The target is a PEGA domain-containing protein from Azospirillaceae.

Target sequence: MGNNMKRLSPLAGLLALAACTAPVTTVKTVDSSPHLAVQNASVTAVLIVDGKSMGAASAYDGAKQFLTLTTGTHQVEVQDQGRRVYAETIYLGDAVTKTITVP

Starting binder sequence: SDDIEKVDWYLDSFFEWAENMADNSEEIRKSNGEFYAKFAAKFKKRGSDRIRKKLRKHLKEAKSPIAKEILKELLEVIEKEEQ

Computed backbone of the complex, before any changes:
């Protein structure tokens, strides 16, 4: 029977107070946005996401930097001097880092 | 050879990035700013008038205050190097 049967009273009281207000806690959502990294991009290539230029594709190599996006579906292209060299529609879940590789 | 159409394409992509992404992080802004500045400097002697006209057109069209600041800064760099 021991102390473990103290019933949860201490724990229950604590949980009741916290759970009613916030718990949750919280905040695990702080900065859980997904990230995109690009491998094998030419130094002249531009990353385009959802039809908008994100700049030099090689800047988002996952080692120095990655691109933070919203959770959900994104249209991702890499264009080099106006030519499309990669194009996919991808889904990014919370806290995911997706790496694409330009062929 | 003469890649003036490629210059136009890069300057248009620079404008799009400045309007939409330059407010993201300091590191991304620095990396992309250096990328486009090096590209513009490469064509400075052959197409500086076209580059300036294009950047001034984009500056007039820019809606984002950050994009306007970035475009002004790039123009100043290009014009200084022409002395």
């Amino acid at each position: 029977m021991g102390n473990n049967m103290k019933r949860l009273s201490p724990l229950a009281g604590l949980l009741a107070l916290a759970a009613c207000t916030a718990p949750v806690t919280t905040v695990k959502t702080v900065d859980s946005s997904p990230h995109l990294a690009v491998q094998n991009a030419s130094v002249t290539a531009v990353l385009i996401v959802d039809g908008k230029s994100m700049g030099a594709a090689s800047a988002y190599d996952g080692a120095k930097q990655f691109l933070t996006l919203t959770t959900g579906t994104h249209q991702v292209e890499v264009q080099d001097q106006g030519r499309r060299v990669y194009a996919e529609t991808i889904y990014l879940g919370d806290a995911v880092t997706k790496t694409i590789t330009v062929p | 050879s003469d890649d003036i159409e490629k210059v136009d394409w890069y300057l248009d992509s620079f404008f799009e990035w400045a309007e939409n992404m330059a407010d993201n992080s300091e590191e991304i802004r620095k990396s992309n700013g250096e990328f486009y500045a090096k590209f513009a400097a490469k064509f400075k002697k052959r197409g500086s008038d076209r580059i300036r006209k294009k950047l001034r057109k984009h500056l007039k069209e820019a809606k984002s205050p950050i994009a306007k600041e970035i475009l002004k800064e790039l123009l100043e760099v290009i014009e200084k190097e022409e002395q």

All structures and binding effects here are computed rather than measured, and they may be mistaken.

Trial 1 makes p.Glu16Arg/p.Ile28Arg in the binder's first and second helices. The starting design has no reliable placement on the target, so neither old residue has known partners. The variant is inferior by the score. It too lacks a dependable pose, leaving no contacts to explain the result.

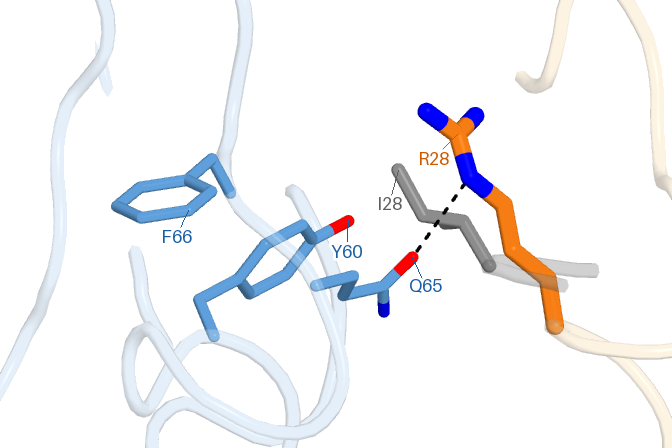
The p.Ile28Arg site near target Tyr60, Gln65 and Phe66, with the old side chain gray, the new one orange and target residues blue. Dashes in these pictures mark polar contacts in a single prediction; some don't hold up in repeat predictions, and the text doesn't count them.

Trial 2 applies p.Ser25Arg to the starting design, at a loop serine with no assignable contacts. It is predicted to diminish binding. The placement is still uncertain, so the cause is unclear.

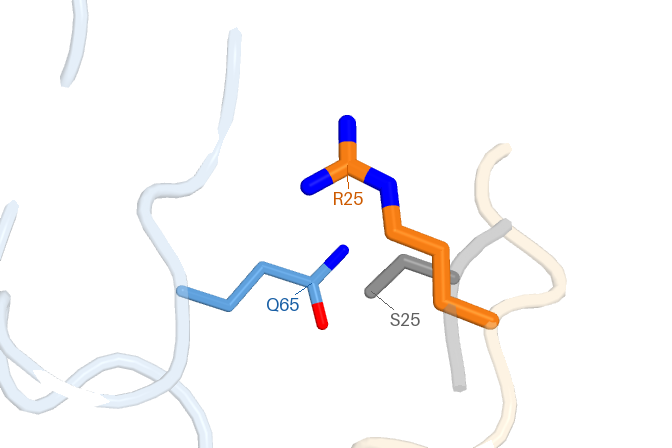
The p.Ser25Arg site near target Gln65.

Trial 3 reverses a charge in helix 2 with p.Glu27Arg, again where the old contacts are unknown. By the score, this is inferior. No trustworthy pose emerges, and the starting design remains the current lead.

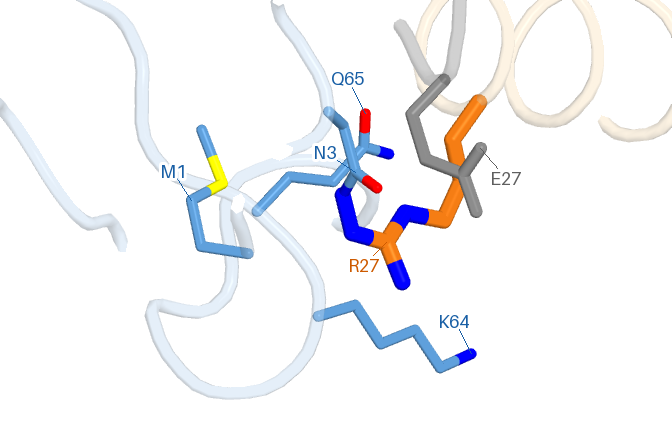
The p.Glu27Arg site with target Met1, Asn3, Lys64 and Gln65.

Trial 4, p.Asp3Glu, lengthens an acidic side chain of undefined contacts in helix 1. The mutation is predicted to boost binding, and the variant becomes the current lead. The binder now adopts a recognizable pose, but Glu3 has no lasting contact with the target. Glutamate suits helices better than aspartate, so the benefit may be indirect.

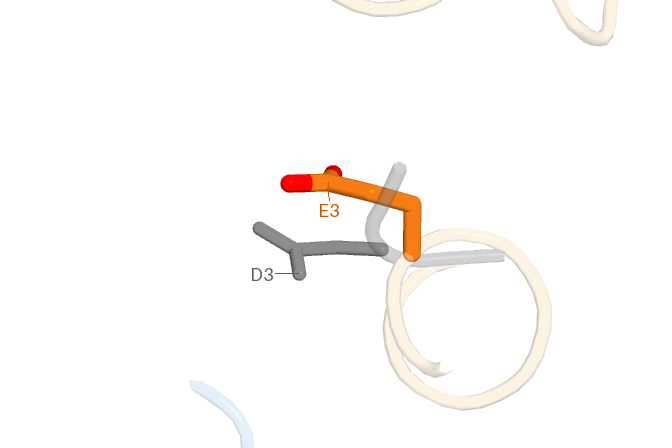
The p.Asp3Glu site, with no target residue close enough to draw.

Trial 5 combines p.Trp9Phe/p.Ser13Asp/p.Glu16Asn/p.Ile28Leu. In helix 1, Trp9 lies against target Val46, Gln79, Gln81 and Gly82, Ser13 makes a backbone hydrogen bond with target Ser53, and Glu16 rests on target Lys52 and Ser53. In helix 2, Ile28 meets target Tyr60 and Gln65. The variant is far superior by the score and takes over as the current lead.

Phe9 and Leu28 keep their predecessors' partners. Asp13 touches target Val46 and hydrogen bonds to Ser53, while Asn16 keeps the old packing and adds hydrogen bonds to the backbone of target Gly51 and Ser53. As the pose shifts, binder Asn32 bonds to the target's Met54 backbone and binder Tyr36 to its Ser53. Binder Tyr10 and Trp17 lose their packing against target Thr44 and Gly55, respectively. Short polar side chains plausibly suit this strand because they can pair with its exposed backbone and serine hydroxyl, though no single mutation can be credited.

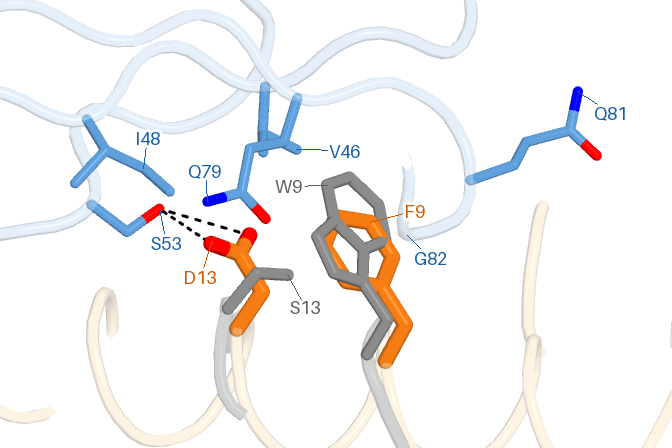
The p.Trp9Phe/p.Ser13Asp sites with target Val46, Ile48, Ser53, Gln79, Gln81 and Gly82.

Trial 6 makes p.Asp49Lys in helix 3, where the aspartate has no regular target partner. The score is essentially level, so the current lead stays. Although the pose moves, Lys49 also finds no partner, which suggests that charge matters little here.

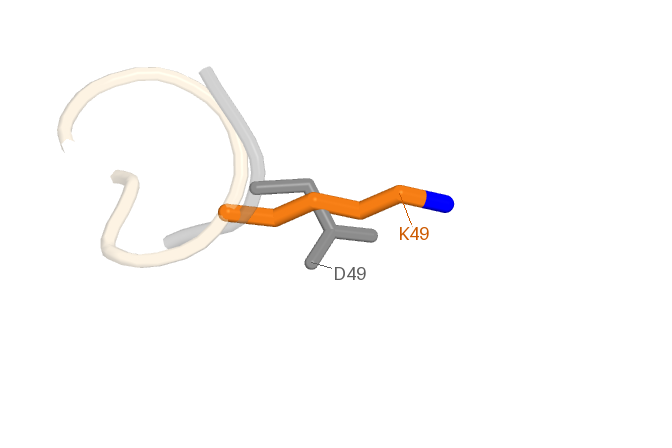
The p.Asp49Lys site, with no target residue in range.

Trial 7 introduces p.Phe9Asn/p.Phe14Gln/p.Tyr36Phe/p.Arg46Lys. Binder Phe9 covers the target patch around Val46, Phe14 touches target Leu15, Tyr36 bonds to target Ser53 and leans on Gly55, and binder Arg46 has no stable contact. The set is predicted to diminish binding greatly, and the binder can no longer be placed reliably. Losing the ring at position 9 or the hydroxyl at 36 could be responsible, but the effects cannot be separated.

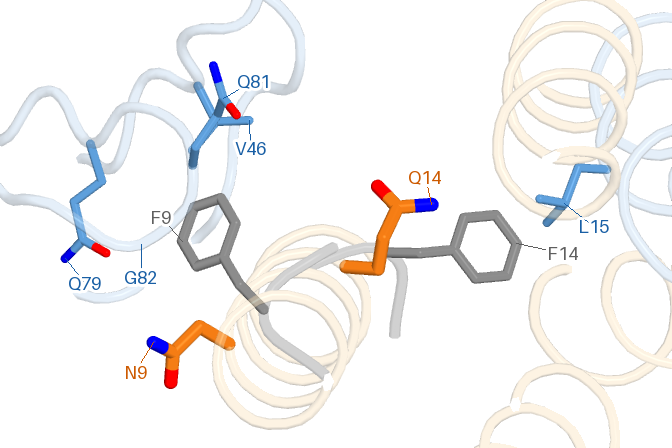
The p.Phe9Asn/p.Phe14Gln sites with target Leu15, Val46, Gln79, Gln81 and Gly82.

Trial 8 is p.Lys44Trp, at a helix 2 lysine that only grazes target Arg7. This variant is far inferior by the score and has no dependable pose. So faint a contact hardly explains the drop; perhaps the bulky ring disturbs the binder itself.

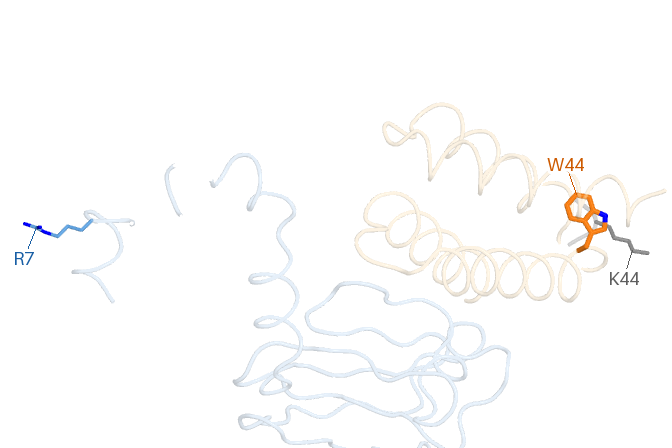
The p.Lys44Trp site beside target Arg7.

Trial 9 makes p.Glu5Arg/p.Phe14Ala in helix 1. Glu5 has no persistent contact, and Phe14 rests on target Leu15. Together the mutations are predicted to boost binding, and both pass into the current lead. Neither new residue holds onto the target, the pose shifts, and binder Tyr36 leaves target Gly55. The contacts do not account for the gain, but the Leu15 contact appears dispensable.

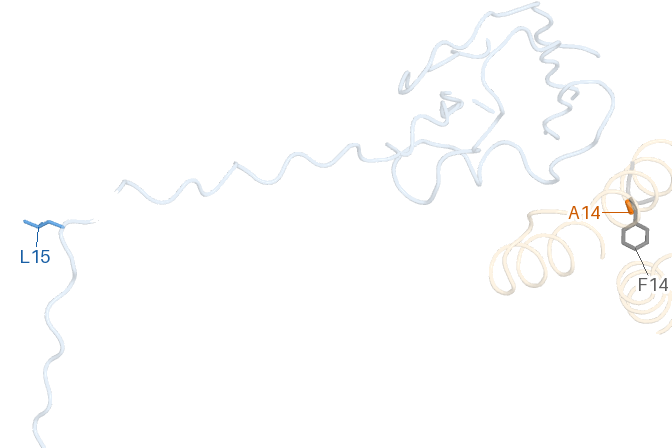
The p.Phe14Ala site beside target Leu15.

Trial 10 places p.Ser31Ile in helix 2, where the serine makes no consistent contact. Predicted binding is about unchanged, and the mutation is not kept. Ile31 brushes target Ala59, and binder Arg5 gains a hydrogen bond to the target's Gln81 backbone. These additions may be too peripheral to matter.

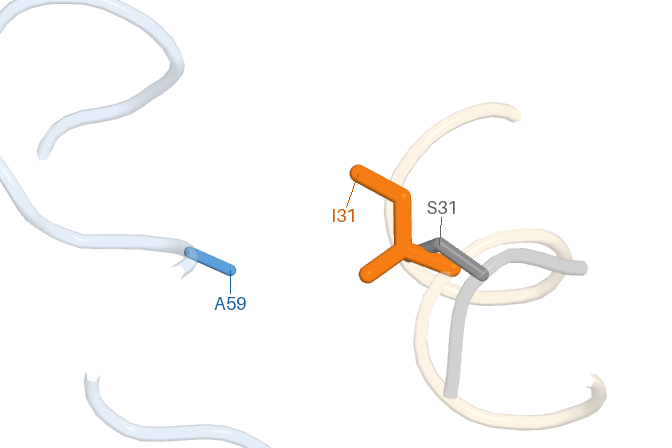
The p.Ser31Ile site beside target Ala59.

Trial 11 changes helix 1 with p.Lys6Arg/p.Phe9Arg/p.Asp13Gln/p.Asn20Ser. Lys6 touches and hydrogen bonds to target Gln81, Phe9 sits on the Val46 patch, Asp13 links target Val46 and Ser53, and Asn20 meets target Lys52. By the score the result is far inferior, and the pose becomes uncertain. As in trial 7, a polar side chain replaces Phe9, consistent with a need for a hydrophobic ring there, although three other contacts are also altered.

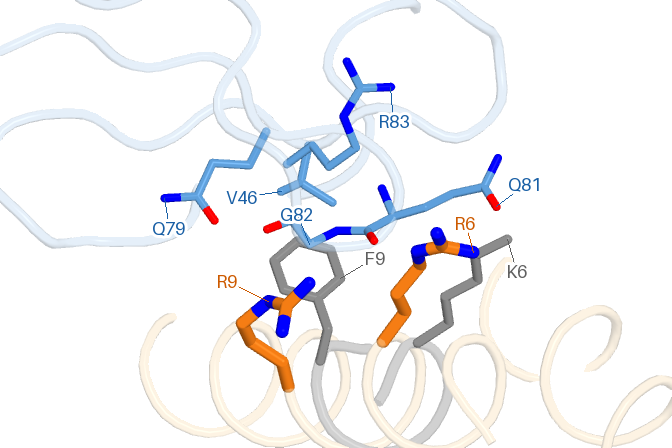
The p.Lys6Arg/p.Phe9Arg sites with target Val46, Gln79, Gln81, Gly82 and Arg83.

Trial 12 pairs p.Ile4Lys/p.Asn24Leu, in helix 1 and the following loop, where neither old residue engages the target steadily. The pair is predicted to diminish binding sharply. Yet Leu24 skims target Tyr60, binder Asn20 bonds to the target's Ser53 backbone, and binder Tyr36 regains target Gly55, while Lys4 has no partner. These contacts do not explain the loss, which might arise from poorer packing or loop geometry within the binder.

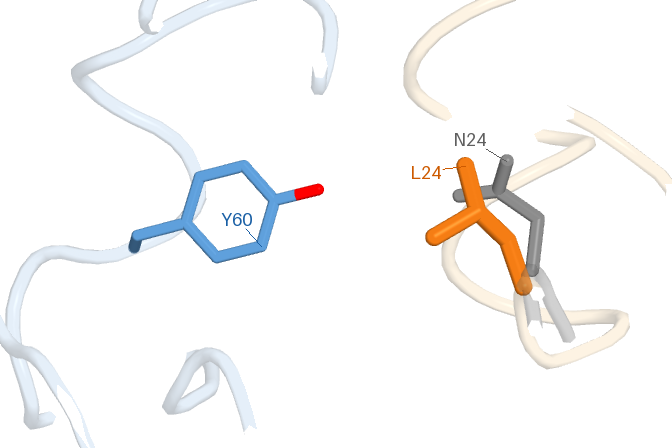
The p.Asn24Leu site beside target Tyr60.

Trial 13 makes p.Asp13Glu/p.Leu28Ala. Asp13 contacts target Val46 and Ser53, and Leu28 lies against target Tyr60 and Gln65. The variant proves far inferior by the score, with no reliable placement. Glutamate keeps the charge but may overreach the serine, and alanine may be too small to meet the tyrosine ring. Either or both could matter.

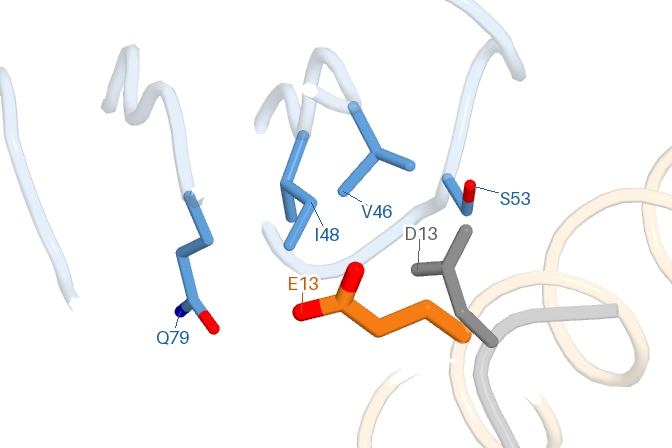
The p.Asp13Glu site with target Val46, Ile48, Ser53 and Gln79.

Trial 14 combines p.Asp13Val/p.Leu28Val/p.Phe35Leu/p.Tyr36Trp. Asp13 and Leu28 have the partners just described, Phe35 in helix 2 covers target Thr44, Val46 and Ala56, and Tyr36 bonds to target Ser53. The combination is predicted to diminish binding severely, and the pose is lost. A likely reason is that it removes two groups that bond to Ser53 while shrinking two hydrophobic side chains.

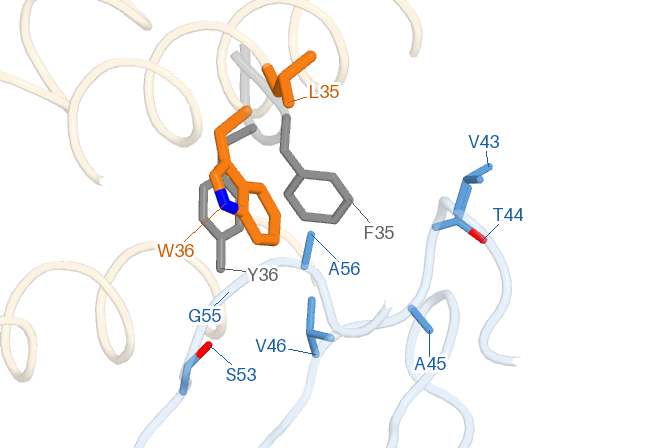
The p.Phe35Leu/p.Tyr36Trp sites with target Val43, Thr44, Ala45, Val46, Ser53, Gly55 and Ala56.

Trial 15 introduces p.Lys6Gln/p.Tyr10Gln/p.Asn16Phe/p.Asn32Ser. Lys6 bonds to target Gln81, and the other three bond to the target's backbone: Tyr10 at Thr44 and Gln81, Asn16 at Gly51 and Ser53, and Asn32 now at Ala56. The outcome is far inferior by the score, and the binder cannot be placed with confidence. Phenylalanine's ring cannot replace the asparagine's hydrogen bonds, and the shorter polar replacements may fall short of their partners.

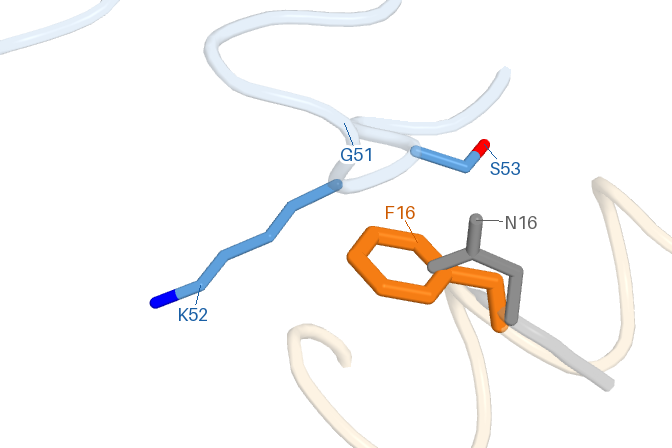
The p.Asn16Phe site with target Gly51, Lys52 and Ser53.

Trial 16 makes p.Glu61Lys/p.Glu81Ala in helices 3 and 4, at glutamates without lasting target contacts. The score stays about even, and the current lead stands. The replacements also stay clear of the target, which probably explains their indifference.

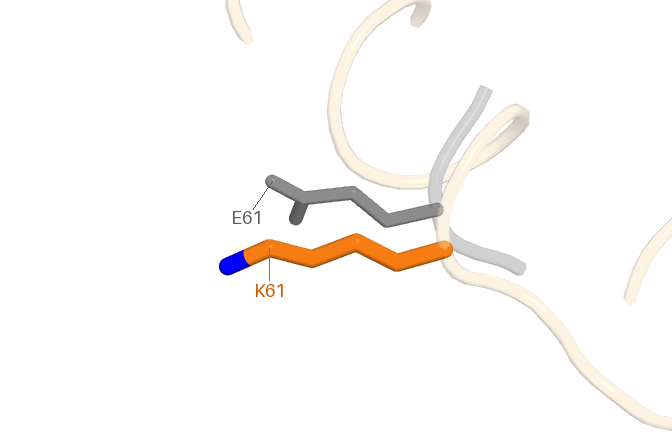
The p.Glu61Lys site, with no target residue near enough to draw.

The best design is therefore the one from trial 9, carrying p.Asp3Glu/p.Glu5Arg/p.Trp9Phe/p.Ser13Asp/p.Phe14Ala/p.Glu16Asn/p.Ile28Leu. It is far superior to the start by the score, and its interface is predicted with confidence.

Final binder sequence: SDEIRKVDFYLDDAFNWAENMADNSEELRKSNGEFYAKFAAKFKKRGSDRIRKKLRKHLKEAKSPIAKEILKELLEVIEKEEQ

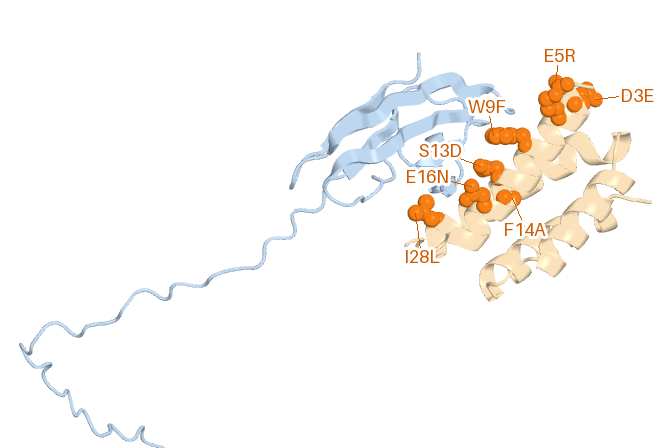
The whole final complex, with the target pale blue, the binder pale orange and side chains that differ from the start as orange spheres.

For this target, the predictions favor two helices that set short polar side chains along the strand around Ser53 and flank them with hydrophobic ones. Binder Asp13 and Tyr36 hydrogen bond to target Ser53, while the amides of Asn16 and Asn32 bond to nearby target backbone. Binder Lys6 and Tyr10 supply longer-reaching hydrogen bonds at target Gln81, with Tyr10 also reaching the Thr44 backbone. For packing, the predictions favor aromatic rings at binder positions 9 and 35 around target Val46, and a leucine-sized side chain at 28 against target Tyr60 and Gln65. Binder Trp17 covers target Ser53 and Met54, and Asn20 rests on target Lys52.

The predictions disfavor polar residues at binder position 9, longer or nonpolar ones at 13, smaller ones at 28, and removal of the hydrogen-bonding groups at 16 and 36, although each of these lessons comes from combined mutations. The charge changes tried in helices 3 and 4 offer no predicted gain. Positions with little or no target contact still call for care, since tryptophan at 44 and the paired changes at 4 and 24 are predicted to weaken binding greatly.